How does a binder grip a surface where greasy side chains lie among polar backbone groups and charges? The target is a glutaredoxin from Rhodospirillales, and the site spans strand residues and neighbouring helices. A nanobody must cover the nonpolar parts while supplying partners for the polar groups it takes out of water. Every structure here is a prediction, and every verdict on binding is computed from those predictions, not measured.

Target sequence: MKVEIYTKETCMFCHKAKAWFAEHNIPYEEKDVGTTAAFSAMQERVPGAKTVPQILIDGHVIGGWDNLSAYAEPILKKLRTAYPA

Starting nanobody sequence: QVQLQESGGGLVQAGGSLRLSCAASGRTDSITLMGWFRQAPGKEREFVAAVIWVLDNPYYADSVKGRFTISRDNAKNTVFLQMNSLKPEDTAVYYCAGGPYLTIYSRPNKYDYWGKGTQVTVSS

Predicted structure:
């Protein structure tokens, strides 16, 4: 299972998402969108995205912090099949 | 740009079964959430069942739990609704819906893609 997070340096919700994965010992790939090219690449992959974070699990878009937190328990349960506690 | 097409509706006697299919075409890699909704005449569209691509367990409305099963075929981007022990109260137009984000699965306004619907009629 692969977790990817599009982020910016000064993004509070990006820090919340990263902290959540780190707290649960879930590895993730951080993708900085500090350049126009990087932000455009995120938008091609996540159509309609205007903000960060954008979180993907196995290439499927979860959304941002609000989406992750709303489904935190079932997402963690699924991630534990690949990353036991 | 995703197109959804339902099939499998029809007339069935109470206690019978039907299996609905929803085939997705177009940019199907942008689907994270797919669900079934239904609408009887004069009523609001109501949630029936949903699958979330990253999660193992589907979600069901309480009124169909134990009788309906949602499943998927990832190779064909198709979602199924197996409807068993059908009741006259299950009579409705059944709609397939999909969305690119993991949002509230029971809220129809949170889905971006919709099929045209298939009629299910359960006679007593």
């Amino acid at each position: 299972m692969k977790v990817e997070i599009y982020t910016k340096e000064t993004c509070m919700f990006c820090h919340k998402a990263k902290a959540w994965f780190a707290e649960h010992n879930i590895p993730y790939e951080e993708k900085d969108v500090g350049t126009t090219a990087a932000f455009s690449a995120m938008q091609e992959r996540v159509p309609g995205a205007k903000t960060v974070p954008q979180i993907l699990i196995d290439g499927h878009v979860i959304g941002g912090w609000d989406n992750l937190s709303a489904y935190a328990e079932p997402i963690l349960k699924k991630l534990r099949t690949a990353y036991p506690a | 740009q995703v197109q959804l097409q339902e099939s499998g509706g029809g007339l069935v006697q109470a206690g019978g079964s039907l299996r609905l299919s929803c085939a997705a075409s177009g940019r199907t890699d942008s689907i994270t959430l797919m669900g079934w909704f239904r609408q009887a005449p004069g009523k609001e569209r109501e949630f029936v069942a949903a699958v979330i691509w990253v999660l193992d367990n589907p979600y069901y409305a309480d009124s169909v739990k134990g009788r309906f099963t949602i499943s998927r075929d990832n190779a064909k981007n198709t979602v199924f609704l197996q409807m068993n022990s059908l009741k006259p109260e299950d009579t409705a137009v059944y709609y397939c819906a999909g969305g690119p984000y993991l949002t509230i699965y029971s809220r129809p306004n949170k889905y971006d893609y919709w099929g045209k619907g298939t009629q299910v009629t359960v006679s007593s």

Residues are numbered sequentially along each chain, not by an antibody scheme. Each mutant is compared with the parent sequence, meaning the best design up to that point.

What happens with phenylalanine in place of Leu102? This CDR3 leucine packs against the target's Ile62 and Tyr71, while its backbone hydrogen-bonds to Asn67 and to the backbone of Ile62.

Result: Computed binding goes down sharply, and the mutant has no reliable docked structure. A flat, rigid ring may fit poorly where leucine sits, disturbing the backbone bonds as well.

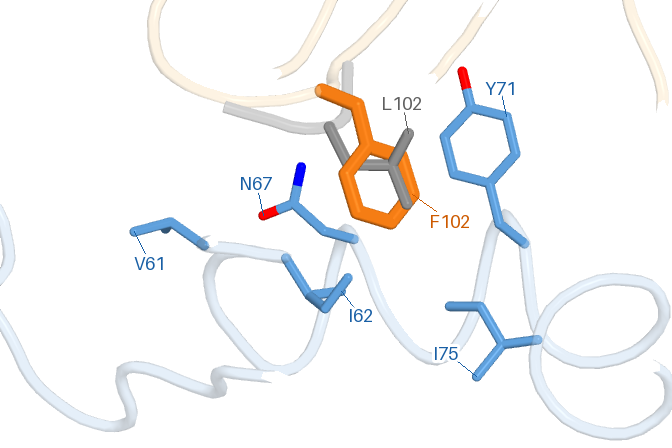
Phenylalanine in place of Leu102 near the target's Ile62, Asn67 and Tyr71, with the old side chain gray, the new one orange and target residues blue. These views use one predicted model apiece and draw its polar contacts as dashes; the description keeps to bonds found in a majority of the models.

What about glutamine in place of Asp56, together with leucine in place of Ile104? Asp56, in CDR2, lies against the target's Lys78 and forms a salt bridge with it. Ile104, in CDR3, only grazes the target's Tyr71.

Result: The pair sends computed binding far down, and the model cannot place the nanobody with confidence. Neutral glutamine cannot make a salt bridge, which is a plausible cause, but the two substitutions are not separated.

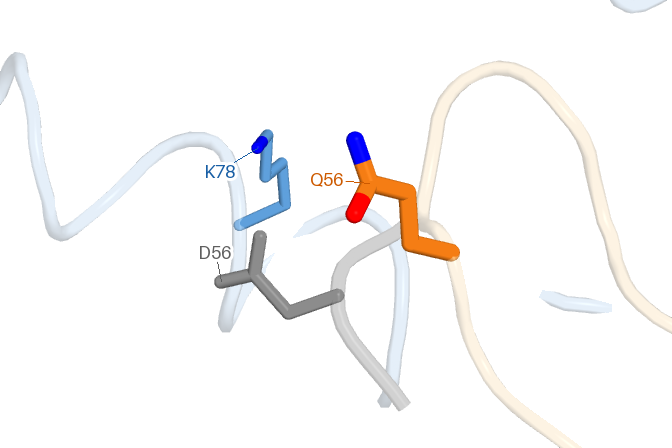
Glutamine in place of Asp56, with the target's Lys78.

How does the design respond to serine in place of Pro100? The proline, in CDR3, brushes the target's Val61.

Result: Computed binding goes up, and Ser100 joins the parent sequence. Serine touches Val61 just as lightly, so the contacts do not explain the gain. Removing proline's ring may let the loop settle more comfortably.

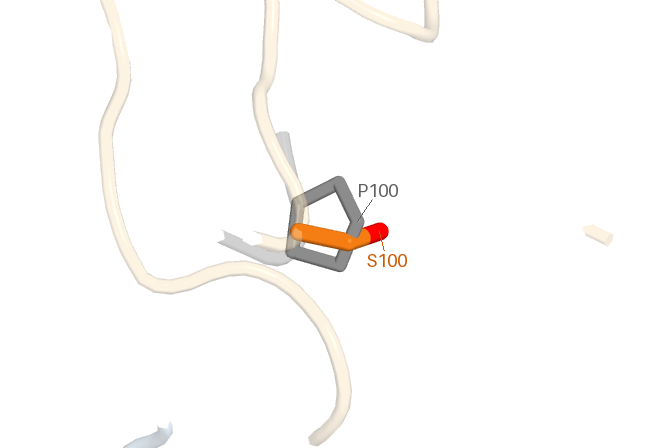
Serine in place of Pro100, with no target residue near enough to be drawn.

What follows from aspartate in place of Tyr59? This CDR2 tyrosine has only glancing contact with the target's Tyr71 and Pro74.

Result: There is a large drop in computed binding. Asp59 makes no lasting contact with the target. The nanobody's Asp56 also loses its packing and salt bridge with Lys78, and its Tyr101 comes off Gly63. The tyrosine ring may help hold the binding loops in position.

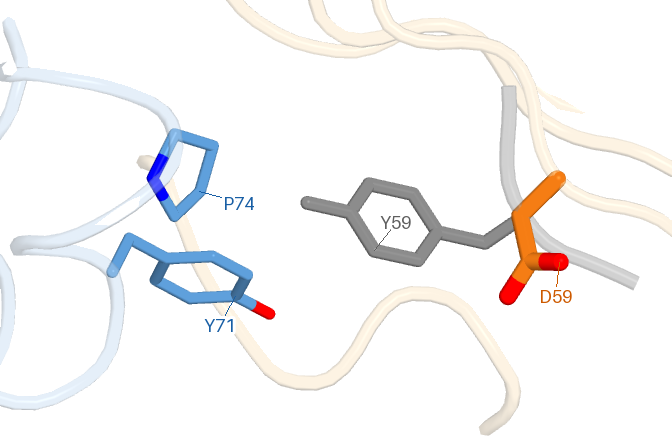
Aspartate in place of Tyr59, with the target's Tyr71 and Pro74.

What does isoleucine in place of Leu102 do? The leucine, again, packs on the target's Ile62 and Tyr71 and bonds through its backbone to Ile62 and Asn67.

Result: Computed binding goes down steeply. Isoleucine keeps all the same partners, so the contacts offer no explanation. It branches closer to the backbone than leucine does, and the position may be sensitive to that difference in shape.

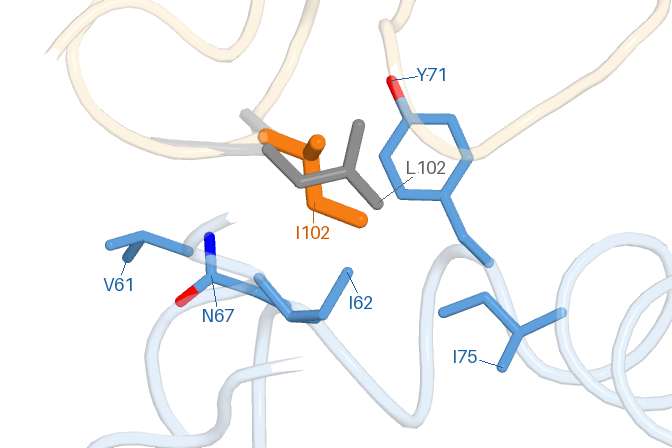
Isoleucine in place of Leu102, among the target's Val61, Ile62, Asn67, Tyr71 and Ile75.

What comes of phenylalanine in place of Val54? This CDR2 valine rests on the target's Ile57.

Result: Computed binding goes down. The ring keeps Ile57 and reaches the target's Ile75 and Lys78, but the nanobody's Asp56 no longer packs on that lysine. The extra bulk may crowd an existing interaction, so touching more of the target need not help.

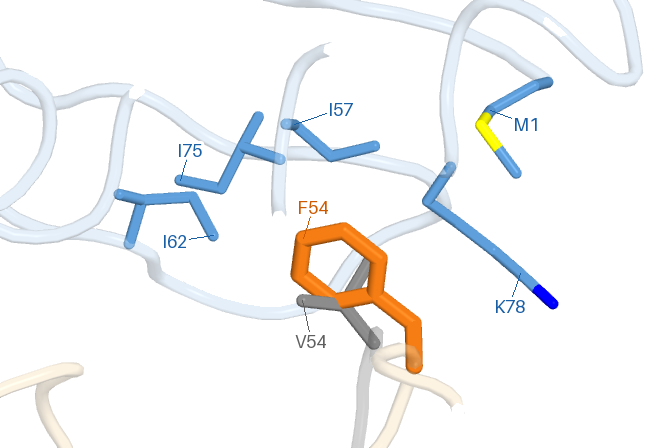
Phenylalanine in place of Val54, with the target's Ile57, Ile75 and Lys78.

How does the nanobody fare with glycine in place of Tyr101? The tyrosine, in CDR3, lies against the target's Val46, Val61 and Gly63.

Result: Down goes computed binding, by a wide margin, and no dependable binding arrangement emerges. Glycine leaves no side chain to cover this patch, and it probably loosens the backbone next to Leu102.

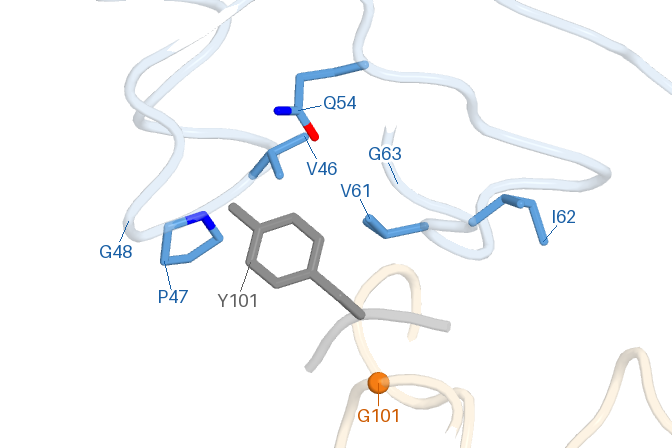
Glycine in place of Tyr101, with the target's Val46, Val61 and Gly63.

What is the effect of glutamate in place of Asn57? This CDR2 asparagine has no consistent contact with the target.

Result: The substitution brings computed binding down. Glutamate just reaches the target's Lys77, while the nanobody's Asp56 loses its packing on Lys78. A second negative charge beside Asp56 may unsettle the loop more than a faint lysine contact can repay.

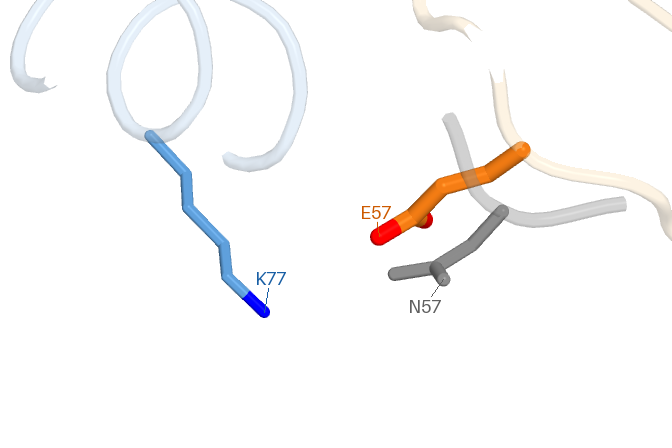
Glutamate in place of Asn57, with the target's Lys77.

What if CDR3 takes glutamine in place of Ile104 and tryptophan in place of Tyr105? Ile104 skims the target's Tyr71, while Tyr105 packs against it and hydrogen-bonds to it through the backbone.

Result: Computed binding goes a long way down, leaving the nanobody's position uncertain. The larger ring may not fit beside Tyr71, or the loop may need its isoleucine. This mutant cannot tell the two apart.

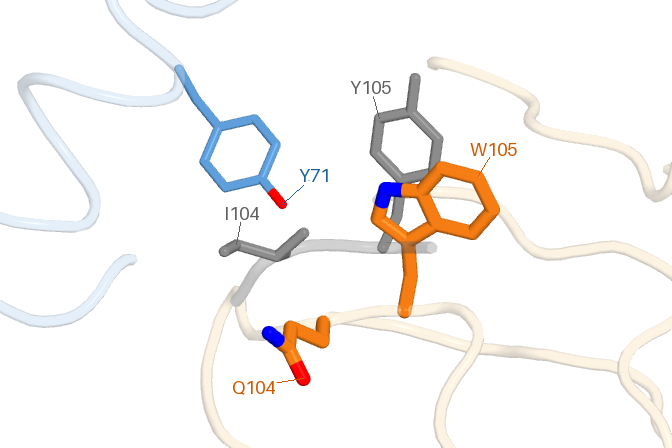
Glutamine in place of Ile104 and tryptophan in place of Tyr105, with the target's Tyr71.

And methionine in place of Tyr59? The tyrosine sits at the fringe of the target's Tyr71 and Pro74.

Result: This mutant takes computed binding down heavily. Methionine holds no steady contact with the target, although the nanobody's Leu55 gains packing on Lys78. Since a charged and a nonpolar replacement both fare badly, the tyrosine's own shape probably matters, perhaps as a brace.

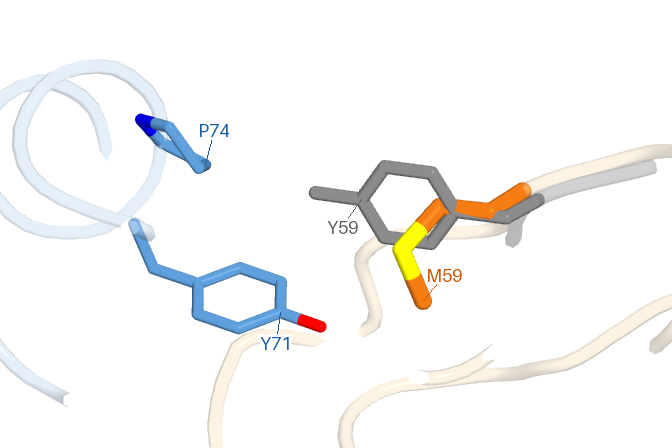
Methionine in place of Tyr59, with the target's Tyr71 and Pro74.

What happens with glutamate in place of Asp56? The aspartate both packs on the target's Lys78 and pairs with its charge.

Result: Computed binding goes down. Glutamate keeps the salt bridge but loses the packing. Charge alone appears insufficient, and the shorter aspartate probably holds the lysine more snugly.

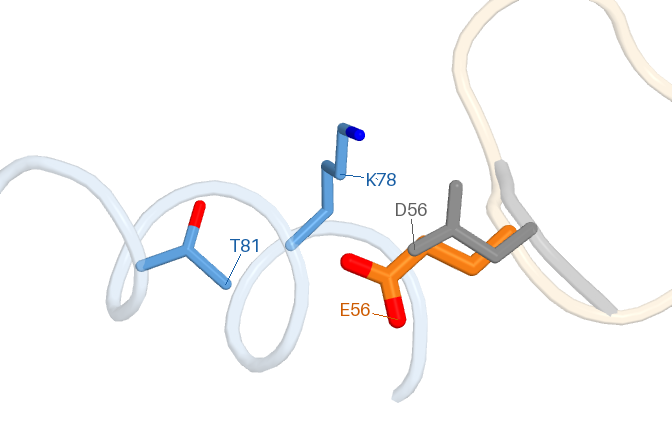
Glutamate in place of Asp56, with the target's Lys78 and Thr81.

What about alanine in place of Thr103? This CDR3 residue hydrogen-bonds to the target's Tyr71 through its backbone.

Result: With alanine, computed binding goes down. The backbone bond survives, so the contacts do not account for the loss. Threonine's branched side chain may steady the loop in a way that a methyl group cannot.

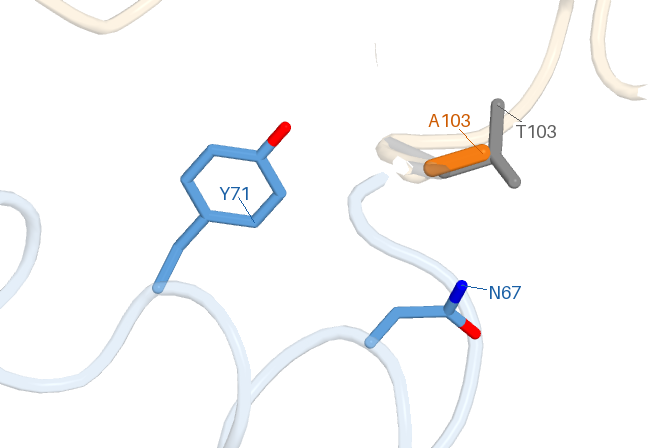
Alanine in place of Thr103, with the target's Asn67 and Tyr71.

How does the design respond to serine in place of Thr32, combined with arginine in place of Tyr101? Thr32, in CDR1, hydrogen-bonds to the backbone of the target's Val61. Tyr101 covers the target's Val46, Val61 and Gly63.

Result: Computed binding goes up, and both substitutions enter the parent sequence. Ser32 preserves the bond to Val61. Arg101 gives up the valines, still packs on Gly63 and adds a hydrogen bond to the target's Gln54. A long side chain with a polar tip may suit this spot, though neither substitution can be credited alone.

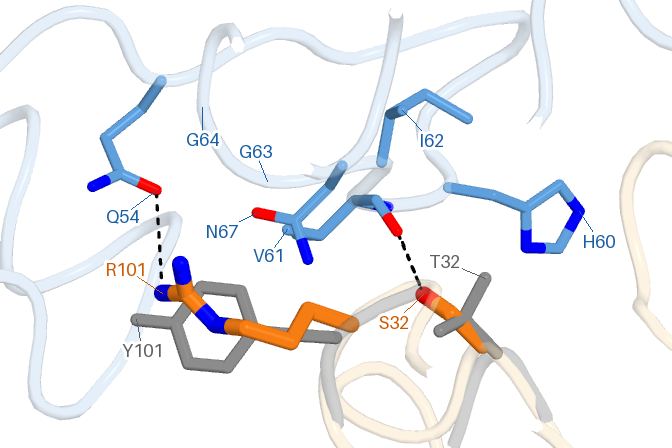
Serine in place of Thr32 and arginine in place of Tyr101, with the target's Gln54, Val61 and Gly63.

What does proline in place of Tyr105 do? The tyrosine packs on the target's Tyr71 and makes a backbone hydrogen bond to it.

Result: Computed binding goes down drastically. Proline keeps only a faint touch on Tyr71. It has neither an aromatic ring nor a backbone NH, which probably explains why the packing and the bond vanish together.

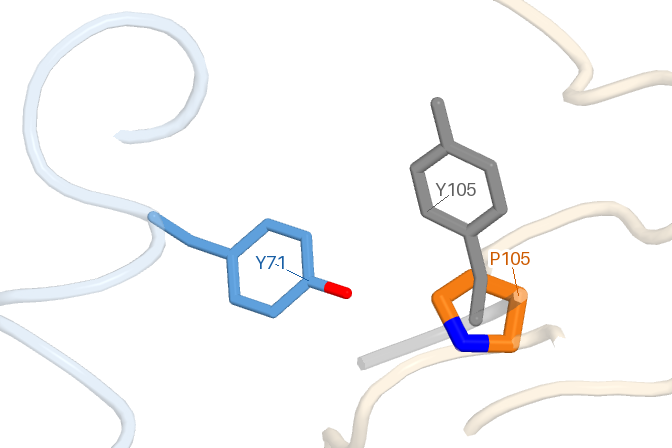
Proline in place of Tyr105, with the target's Tyr71.

What follows from aspartate in place of Arg101, along with tryptophan in place of Leu102? Arg101 meets the target's Gln54 and Gly63. Leu102 packs on Ile62 and Tyr71, with backbone bonds to Ile62 and Asn67.

Result: Computed binding goes down, and the nanobody shifts on the target. Asp101 has no stable contact. Trp102 hydrogen-bonds to the backbone of Val61 and Ile62 and packs on Ile62, Asn67 and Tyr71. The nanobody's Asp29, Ile31 and Ser32 gain contacts with His60, but its Arg27, Ile52 and Val54 lose the target's Glu44, Tyr71 and Ile57, respectively. The bulky ring may force the move, although the loss of arginine could also contribute.

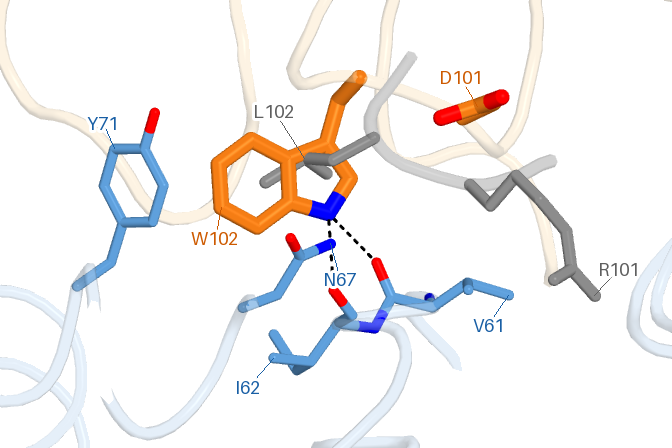
Aspartate in place of Arg101 and tryptophan in place of Leu102, with the old binder laid onto the new pose beside the target's Val61, Ile62, Asn67 and Tyr71.

What comes of isoleucine in place of Thr103? The threonine's contact is its backbone hydrogen bond to the target's Tyr71.

Result: Computed binding goes up, and Ile103 is carried forward. The same bond remains, so the contacts leave the gain unexplained. Isoleucine and threonine both branch next to the backbone and both outperform alanine, suggesting that this shape supports the loop and that the hydroxyl is dispensable.

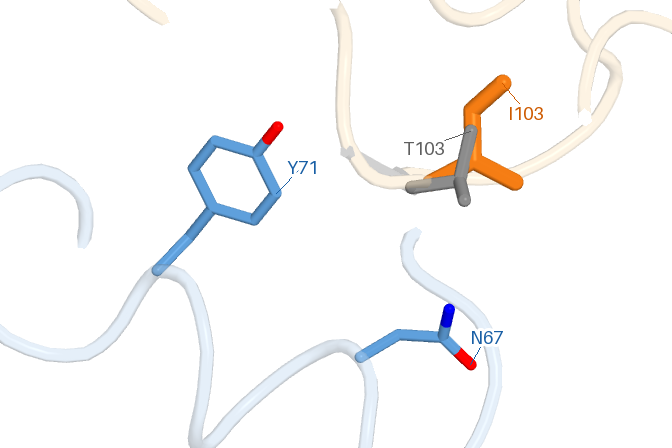
Isoleucine in place of Thr103, with the target's Asn67 and Tyr71.

This last mutant is the best design overall. It differs from the start by Ser32, Ser100, Arg101 and Ile103. Its computed binding is far higher than the start's, and its interface is predicted with confidence.

Final nanobody sequence: QVQLQESGGGLVQAGGSLRLSCAASGRTDSISLMGWFRQAPGKEREFVAAVIWVLDNPYYADSVKGRFTISRDNAKNTVFLQMNSLKPEDTAVYYCAGGSRLIIYSRPNKYDYWGKGTQVTVSS

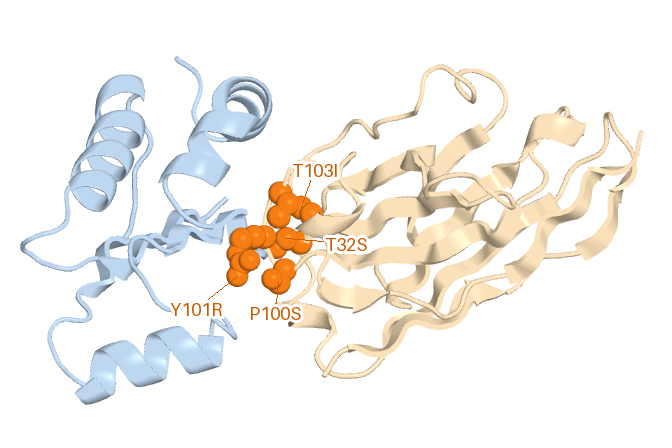
The whole final complex, with the target pale blue, the binder pale orange and the side chains that differ from the start as orange spheres.

So what does this target want from a binder? The predictions favor a CDR3 anchored on the target's Ile62, Asn67 and Tyr71, with leucine at nanobody position 102, a branched side chain, preferably isoleucine, at 103, and tyrosine at 105. Serine is preferred to proline at 100. Arginine at 101 does well when paired with Ser32, although its contacts with Gln54 and Gly63 are not evident in the final model.

In CDR2, the predictions favor a compact valine at 54 against the target's Ile57, a short acidic aspartate at 56 against Lys78, and tyrosine at 59 despite its light contact. The nanobody's Ile52, Trp53 and Leu55, never varied here, cover the target's Tyr71, His60, Pro74 and Ile75. In CDR1, a small hydroxyl side chain at 32 bonds to the backbone of Val61, while Arg27 bonds to the backbone of Glu44 and joins Ser30 in packing on Pro47.

The predictions argue against reshaping the nanobody's Leu102, trimming 101 to glycine or 103 to alanine, putting proline at 105, enlarging Val54, lengthening Asp56, adding an acid at 57, or giving up the ring of Tyr59.